# Shaping a minibinder for an Ecp2 effector domain protein

Our target is an Ecp2 effector protein domain-containing protein from Nectriaceae, possibly just one domain of it: MFKTILMALLATQGLCNATGSMRQARVLGRESPPQIDHFGWQAFTEYTGIDAKQYIESPAQGLPESFSCTKGEGPERLDCPAAISAWEGQVEDDHIHVNAGQCISATDGECRTVLCAPLGHLRIHIEEIIGRMWNPLSMRCVLGGYGGILQSEDSAFVIEMGRPL

Our starting design is a minibinder of 63 residues: SIPPTEEFLKNADEQQKELNEKIAKMEQALAEGKLSEEQAERHREIIEAIEKQLRKIEEFKQQ

Predicted structure:
Amino acid sequence: MFKTILMALLATQGLCNATGSMRQARVLGRESPPQIDHFGWQAFTEYTGIDAKQYIESPAQGLPESFSCTKGEGPERLDCPAAISAWEGQVEDDHIHVNAGQCISATDGECRTVLCAPLGHLRIHIEEIIGRMWNPLSMRCVLGGYGGILQSEDSAFVIEMGRPL
Amino acid sequence: SIPPTEEFLKNADEQQKELNEKIAKMEQALAEGKLSEEQAERHREIIEAIEKQLRKIEEFKQQ
């Protein structure tokens, strides 16, 4: 009688304590803060395939805002709300600032959101950025399993949603 | 161009379902009380972000 009870307790304890509890806590408790990175517009154009020379030589004066869905696997759509919301920590006076020729990325899990200022210093209200990350990029591209890139009117800024590099 | 309204509504419904399922899973983790204070705070922040997105989806469906 005592040996049978002891063996049952050990088997249950070994399975639950060693693997399930540690794995579950690690997965659930590793919702790390969003990762914020700064990088150059040239690097952005290299991995997206955008023609950086075209932006410099022929500024998109008078061109309307446009977007397209990218080829390949898009970001994990369930991670994107937190990656979008991460921009709330990147404001001064409700505005995001991006130096000329620079990009900022905010990554949470398998969703990476990017804002670039290819032509000049950008000072923009945060709602103008996260709004576009929602519509059209999330609603038209991310929900369909794609990444997306949006070019603002006159190319003042570029927004991307994709997987982490 | 704007995709058809039916396609938008289907995608929006799928995302709302998935986001609500993620919230439920995260709320369960908070209720179990096994998270550190830092982990719990992060879960609440993510839940709030998801709730904002759920509201924006509903607004989108009404346009």
């Amino acid at each position: 009688m005592f040996k049978t009870i002891l063996m049952a307790l050990l088997a249950t304890q070994g399975l639950c304590n060693a693997t399930g509890s540690m794995r579950q806590a690690r997965v659930l408790g590793r919702e790390s803060p969003p990762q914020i990175d700064h990088f150059g517009w040239q690097a952005f154009t290299e991995y997206t395939g955008i023609d950086a020379k075209q932006y410099i030589e022929s500024p998109a004066q008078g061109l309307p805002e446009s977007f397209s869905c990218t080829k390949g696997e898009g970001p994990e759509r369930l991670d994107c709300p937190a990656a979008i919301s991460a921009w709330e920590g990147q404001v001064e006076d409700d505005h995001i600032h991006v130096n000329a020729g620079q990009c900022i990325s905010a990554t949470d899990g398998e969703c990476r959101t990017v804002l670039c200022a290819p032509l000049g210093h950008l000072r923009i209200h945060i709602e103008e950025i996260i709004g576009r990350m929602w519509n059209p990029l999330s609603m038209r591209c991310v929900l369909g399993g794609y990444g997306g890139i949006l070019q603002s009117e006159d190319s003042a800024f570029v927004i991307e949603m994709g997987r982490p590099l | 161009s704007i995709p058809p309204t039916e396609e938008f509504l289907k995608n929006a419904d799928e995302q709302q379902k998935e986001l609500n399922e993620k919230i439920a899973k995260m709320e369960q983790a908070l209720a179990e009380g096994k998270l550190s204070e830092e982990q719990a705070e992060r879960h609440r922040e993510i839940i709030e972000a998801i709730e904002k997105q759920l509201r924006k989806i509903e607004e989108f469906k009404q346009q």

The site is mostly helical. The binder's first helix runs past target Arg140 and Leu143 toward Arg77, Leu78 and Asp79. Its second helix reaches from target Glu31 across Pro81 to Trp134 and Met139.

Every structure and binding outcome here is a model's prediction, and none is measured. In each round we change the best design so far, which we call the parent, and compare the variant with it.

## The contact faces of the two helices

Let's talk about F8Y and I46Y, made together. They are predicted to hurt binding to the target. In the parent, binder Phe8 on the first helix rests against target Arg140, and binder Ile46 on the second just grazes target Glu31 and Ala82. The variant cannot be placed reliably on the target, so we have no new contacts to read. Tyrosine may be too bulky at position 46, but either change could be responsible. We keep the parent.

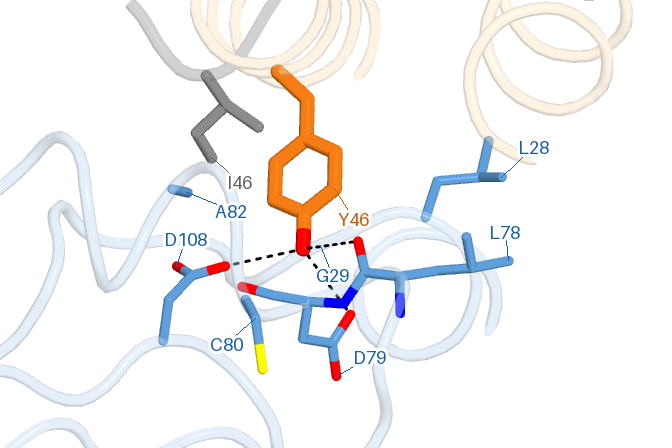
I46Y near target Leu78, Asp79, Ala82 and Asp108, with the old side chain in gray, the new one in orange and target residues in blue. Here and below, any dashes link polar atoms that lie close in one sampled model; only those that persist from model to model count as bonds in the text.

If E18R and K22L are introduced, the predicted verdict for binding is impairment. On the parent's first helix, Glu18 forms a salt bridge with target Arg77, while Lys22 pairs with target Asp79 and hydrogen-bonds to the backbone of target Leu78. Arginine would put like charges together, and leucine can make neither of lysine's polar contacts. That is a plausible explanation, though the variant's placement is again uncertain and we cannot separate the changes. Both are dropped.

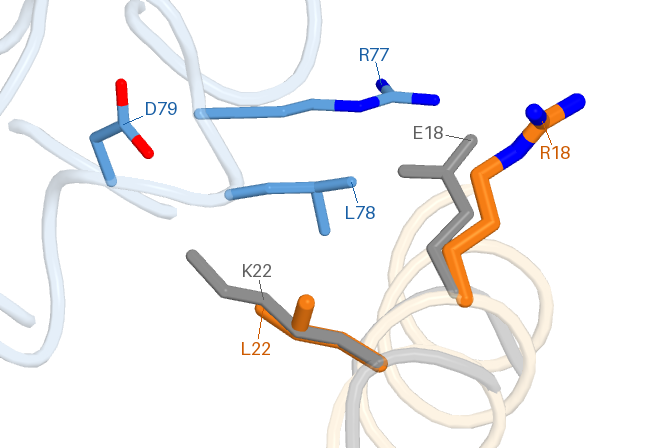
E18R and K22L, with the variant laid onto the parent's pose beside target Arg77, Leu78 and Asp79.

## Around target Arg77, Arg140 and Leu143

Introducing Q15A is predicted to raise binding by a large margin. Binder Gln15, on the first helix, lies against target Leu143. Alanine keeps that contact and also meets target Arg77. Other contacts appear too: binder Asn11 with target Gly144, binder Lys52 with target Trp134, and binder Ile57 with target Leu143. Trimming a long polar side chain seems to let both helices settle more snugly. This variant becomes the parent.

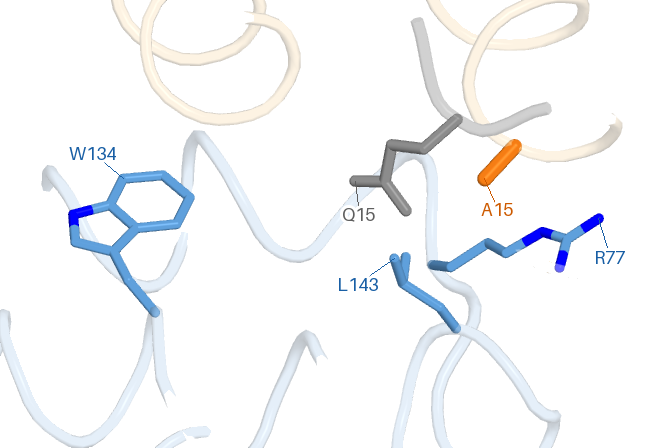
Q15A with target Arg77, Trp134 and Leu143.

If the binder is given Q16E and L19F, it is expected to bind the target better. Both lie on the first helix, where position 16 makes no lasting target contact before or after. Binder Leu19 touches target Leu78, whereas phenylalanine spreads across target Arg77, Leu78, Pro81 and Leu143. Binder Ile2 and Lys22 gain packing against target Arg140 and Leu78, respectively, though binder Ala15 loses target Leu143. The broader nonpolar cover is a tempting explanation, but Glu16 may contribute too. We carry both forward.

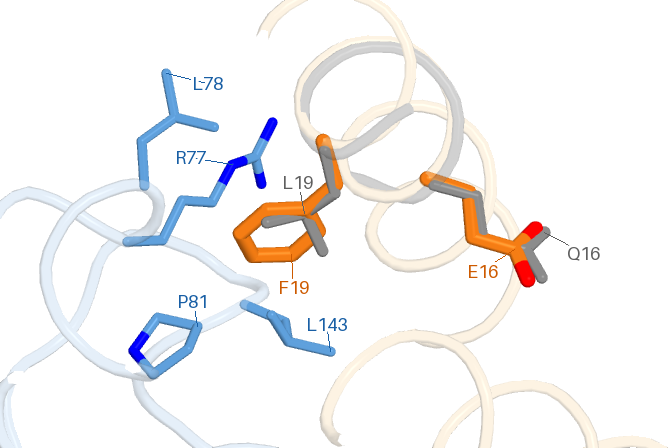
L19F and Q16E, shown with target Arg77, Leu78, Pro81 and Leu143.

Now let's talk about F8E. In the prediction, it helps binding. In this parent, Phe8 leans on target Met139. Glutamate instead lies along target Arg140 and forms a salt bridge with it, and binder Ile2 trades its packing on that arginine for a backbone hydrogen bond. Target Leu143 shifts from binder Phe19 to Asn11 and Ala15. Pairing opposite charges probably suits this spot better than an aromatic ring does. Glu8 joins the parent.

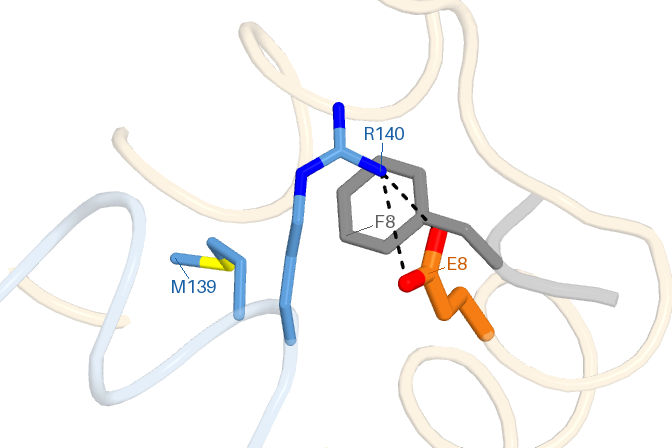
F8E beside target Met139 and Arg140.

If A15F and F60Y are introduced, the computed verdict is a large impairment of binding. Binder Phe15 touches target Arg77 and Leu143, just as alanine does. On the second helix, binder Tyr60 keeps phenylalanine's contacts with target Met139 and Arg140, adds target Asn135 and hydrogen-bonds to that arginine. Yet binder Asn11 loses target Gly144 and binder Lys52 loses target Trp134, contacts that arrived with Q15A. Bulk at position 15 may undo the snug fit, although Tyr60 could share the blame. The parent stays.

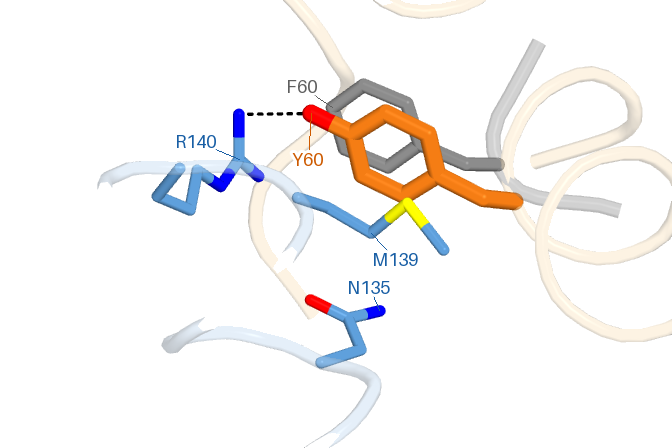
F60Y with target Asn135, Met139 and Arg140.

Introducing N11K leaves predicted binding essentially intact. Binder Asn11, on the first helix, touches target Leu143 and Gly144, while lysine retains only Gly144. The lost contact apparently matters little, and we stay with asparagine.

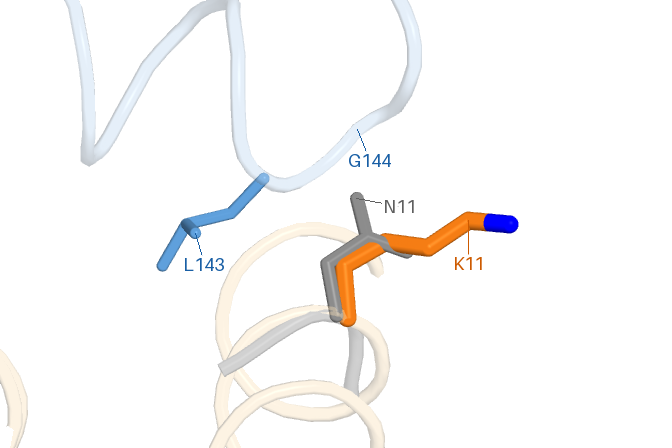
N11K next to target Leu143 and Gly144.

Given A12F, the binder is expected to bind much as before. Its Ala12 only brushes target Leu143, and phenylalanine settles onto both that residue and target Met139. Meanwhile, binder Asn11 and Ala15 lose their hold on the same leucine, so the ring may simply redistribute the packing. We don't keep it.

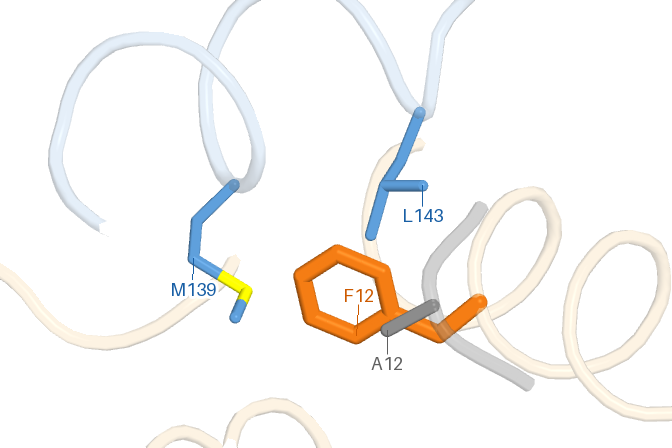
A12F with target Met139 and Leu143.

## Target Pro81 and the surface toward Arg140

Let's turn to F19I. It makes no clear difference to modelled binding. Binder Phe19 covers target Arg77, Leu78 and Pro81, but isoleucine reaches only Leu78. Binder Lys22 also loses its hydrogen bond and salt bridge, while new contacts, such as binder Glu18 against target Leu78, may compensate. So neither the ring nor those lysine bonds look indispensable in this parent. Phe19 stays.

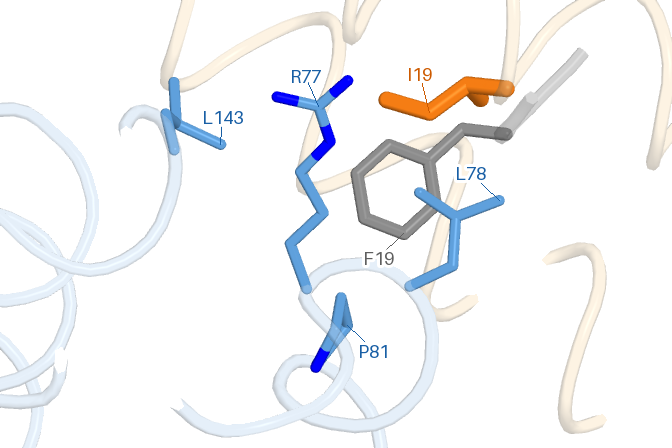
F19I among target Arg77, Leu78, Pro81 and Leu143.

If A49S is introduced, the verdict for predicted binding is no real change. Binder Ala49, on the second helix, sits against target Pro81. Serine does too, and adds a hydrogen bond to the backbone of target Ala82. A hydroxyl must give up water to make such a bond, which may cancel the gain. We keep alanine.

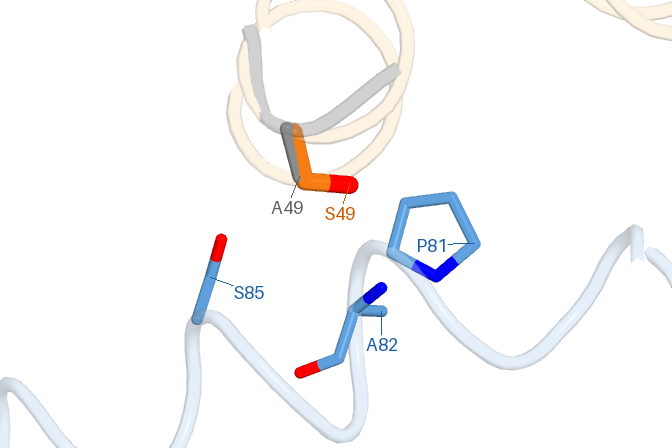
A49S beside target Pro81, Ala82 and Ser85.

Introducing N11L with K34R is predicted to leave binding about where it is. Like lysine earlier, binder Leu11 keeps target Gly144 and loses target Leu143. Binder position 34, in the loop between the helices, has no settled contact as lysine or arginine. Both positions appear tolerant, and neither change is retained.

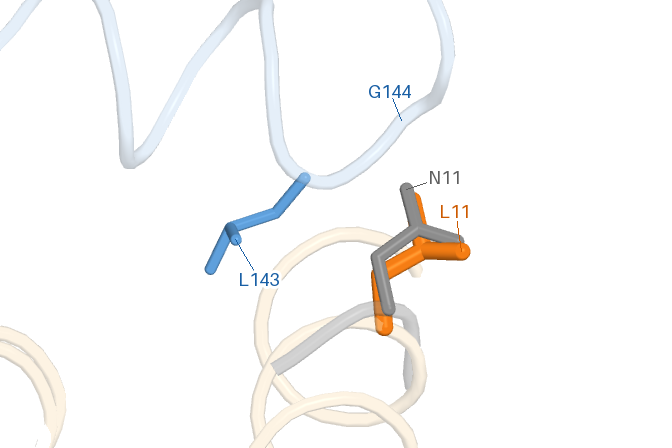
N11L with target Leu143 and Gly144.

If the binder is given I2M, we expect it to bind no differently. Binder Ile2, in the opening loop, makes a backbone hydrogen bond to target Arg140. Methionine preserves it and adds packing on the same residue. Either side chain allows that bond, which may explain the tie. Ile2 remains.

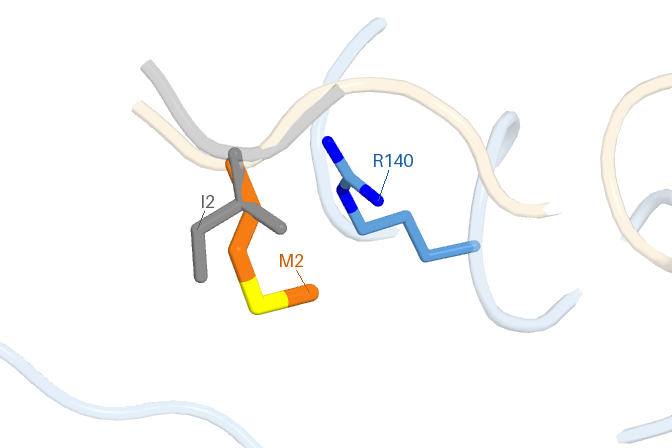
I2M beside target Arg140.

Let's consider E14D with Q53Y. Together they hardly alter computed binding. Binder position 14 only skims target Arg77 with either acid. On the second helix, binder Gln53 touches target Pro81 and Trp134; tyrosine adds target Ile84, Ser138 and Leu143, with a hydrogen bond to Ser138. The contacts don't explain why this richer packing brings no gain. We keep the parent.

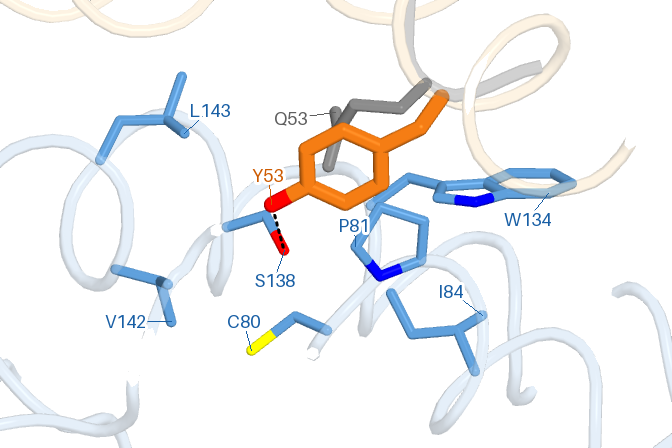
Q53Y among target Pro81, Ile84, Trp134, Ser138 and Leu143.

## The edge near target Glu31

With Q39M, the predicted verdict for binding is little or no change. Binder Gln39, early in the second helix, scarcely reaches target Glu31. Methionine lies against target Leu28 and Glu31, but binder His43 loses its own contact with that glutamate. It looks like an even trade, and we leave it behind.

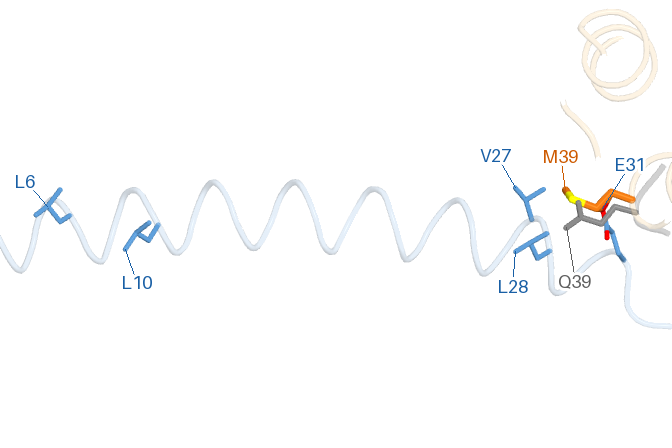
Q39M near target Val27, Leu28 and Glu31.

Introducing R42L leaves modelled binding roughly intact. Binder Arg42 touches target Glu31, hydrogen-bonds to the backbone of target Ser32 and forms a salt bridge with target Asp108. Leucine gives up those bonds and packs along target Glu31, Ser32 and Pro33, while binder Gln39 gains contacts with target Arg30 and Glu31. These may make up for the lost bonds. The parent keeps arginine.

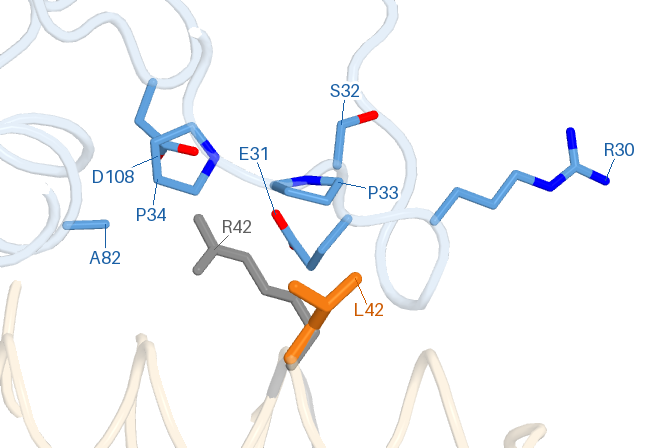
R42L with target Glu31, Ser32, Pro33 and Asp108.

Given K34E, the binder is predicted to bind about equally well. Its loop residue Lys34 has no stable partner on the target, and glutamate only grazes target Arg23 and Arg26. The charges are complementary, but the encounter is probably too glancing to matter. We don't adopt it.

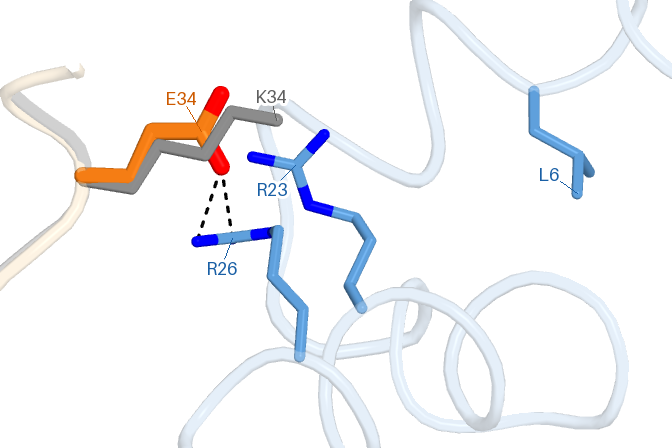
K34E with target Leu6, Arg23 and Arg26.

## Target Arg140, Trp134 and Leu78

Let's look at P3V. It doesn't appreciably change predicted binding. Proline and valine both make only marginal contact with target Arg140, although the variant gains a backbone hydrogen bond from binder Ser1 to that arginine. A bond at a potentially mobile chain end may be worth little. Pro3 stays.

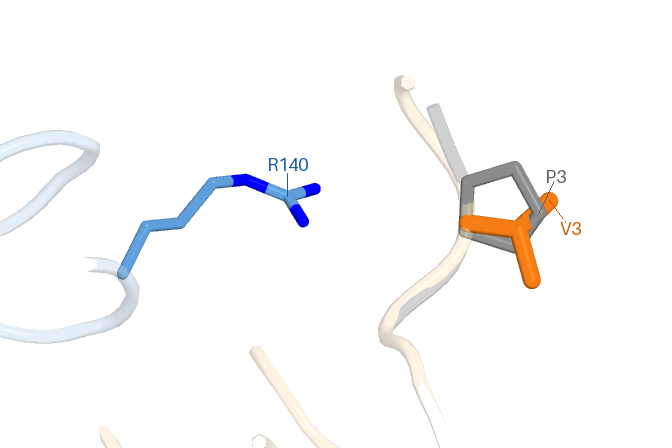
P3V near target Arg140.

If Q39R and K52R are introduced, the computed verdict for binding is essentially no change. Binder position 39 loses its faint touch on target Glu31. Binder Arg52 keeps lysine's packing against target Trp134 and adds salt bridges to target Glu88 and Glu127. Water competes strongly for surface charges, which might limit their value here. Neither change goes forward.

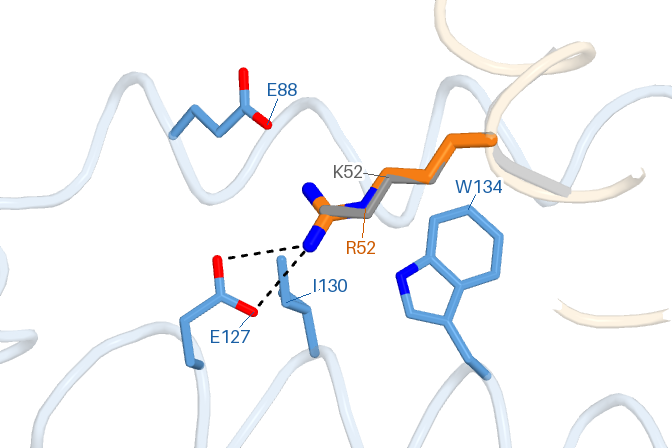
K52R among target Glu88, Glu127, Ile130 and Trp134.

Introducing I50F is expected to leave binding much the same. Binder Ile50, on the second helix, rests on target Pro81, and phenylalanine extends to target Leu78 as well. However, binder Lys22 loses its packing and hydrogen bond with that leucine, and binder Phe19 loses target Arg77. The ring seems to gain at its neighbors' expense, so we keep isoleucine.

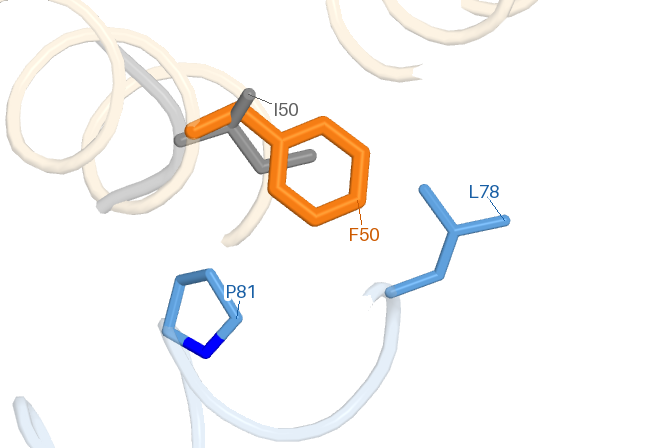
I50F beside target Leu78 and Pro81.

## The whole interface

Our best design carries F8E, Q15A, Q16E and L19F: SIPPTEEELKNADEAEKEFNEKIAKMEQALAEGKLSEEQAERHREIIEAIEKQLRKIEEFKQQ

It is predicted to bind far better than the starting design, and its interface is modelled with confidence.

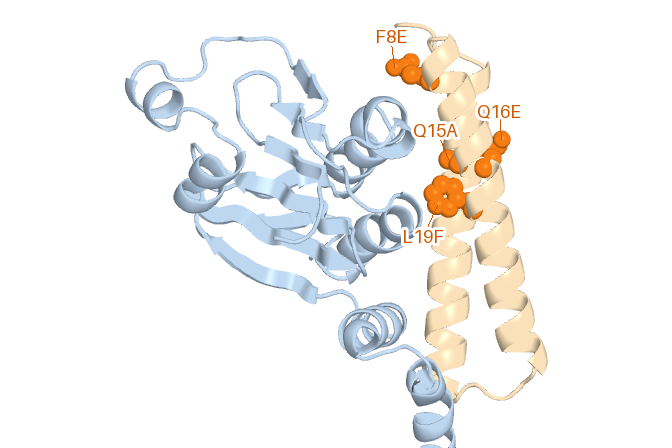
The whole final complex, with the target in pale blue, the binder in pale orange and the side chains that differ from the start as orange spheres.

So what does this target want? On the binder's first helix, the predictions most clearly favor a small side chain at position 15, against target Arg77 and Leu143, and an acidic one at position 8, facing target Arg140. They support a hydrophobic residue at binder position 19 over target Leu78, where phenylalanine and isoleucine fare alike. Binder Glu18 and Lys22 complement the charges of target Arg77 and Asp79.

The second helix supplies broad packing. Binder Ala49, Ile50 and Gln53 cover target Pro81, and the long side chains of binder Lys52, Gln53 and Lys56 lie on target Trp134. The binder's nonpolar Ile57 and Phe60 meet the patch around target Met139. Binder positions 11, 34, 39 and 42 tolerate quite different side chains.

The predictions argue against bulk at binder position 15 combined with Tyr60, against tyrosines at both 8 and 46, and against reversing the charge at 18 while removing it at 22. Each of those warnings rests on a pair of changes. Elsewhere, extra rings, hydrogen bonds and salt bridges often bring no predicted gain. What the predictions favor is a close fit beside target Leu143 and a negative charge beside target Arg140.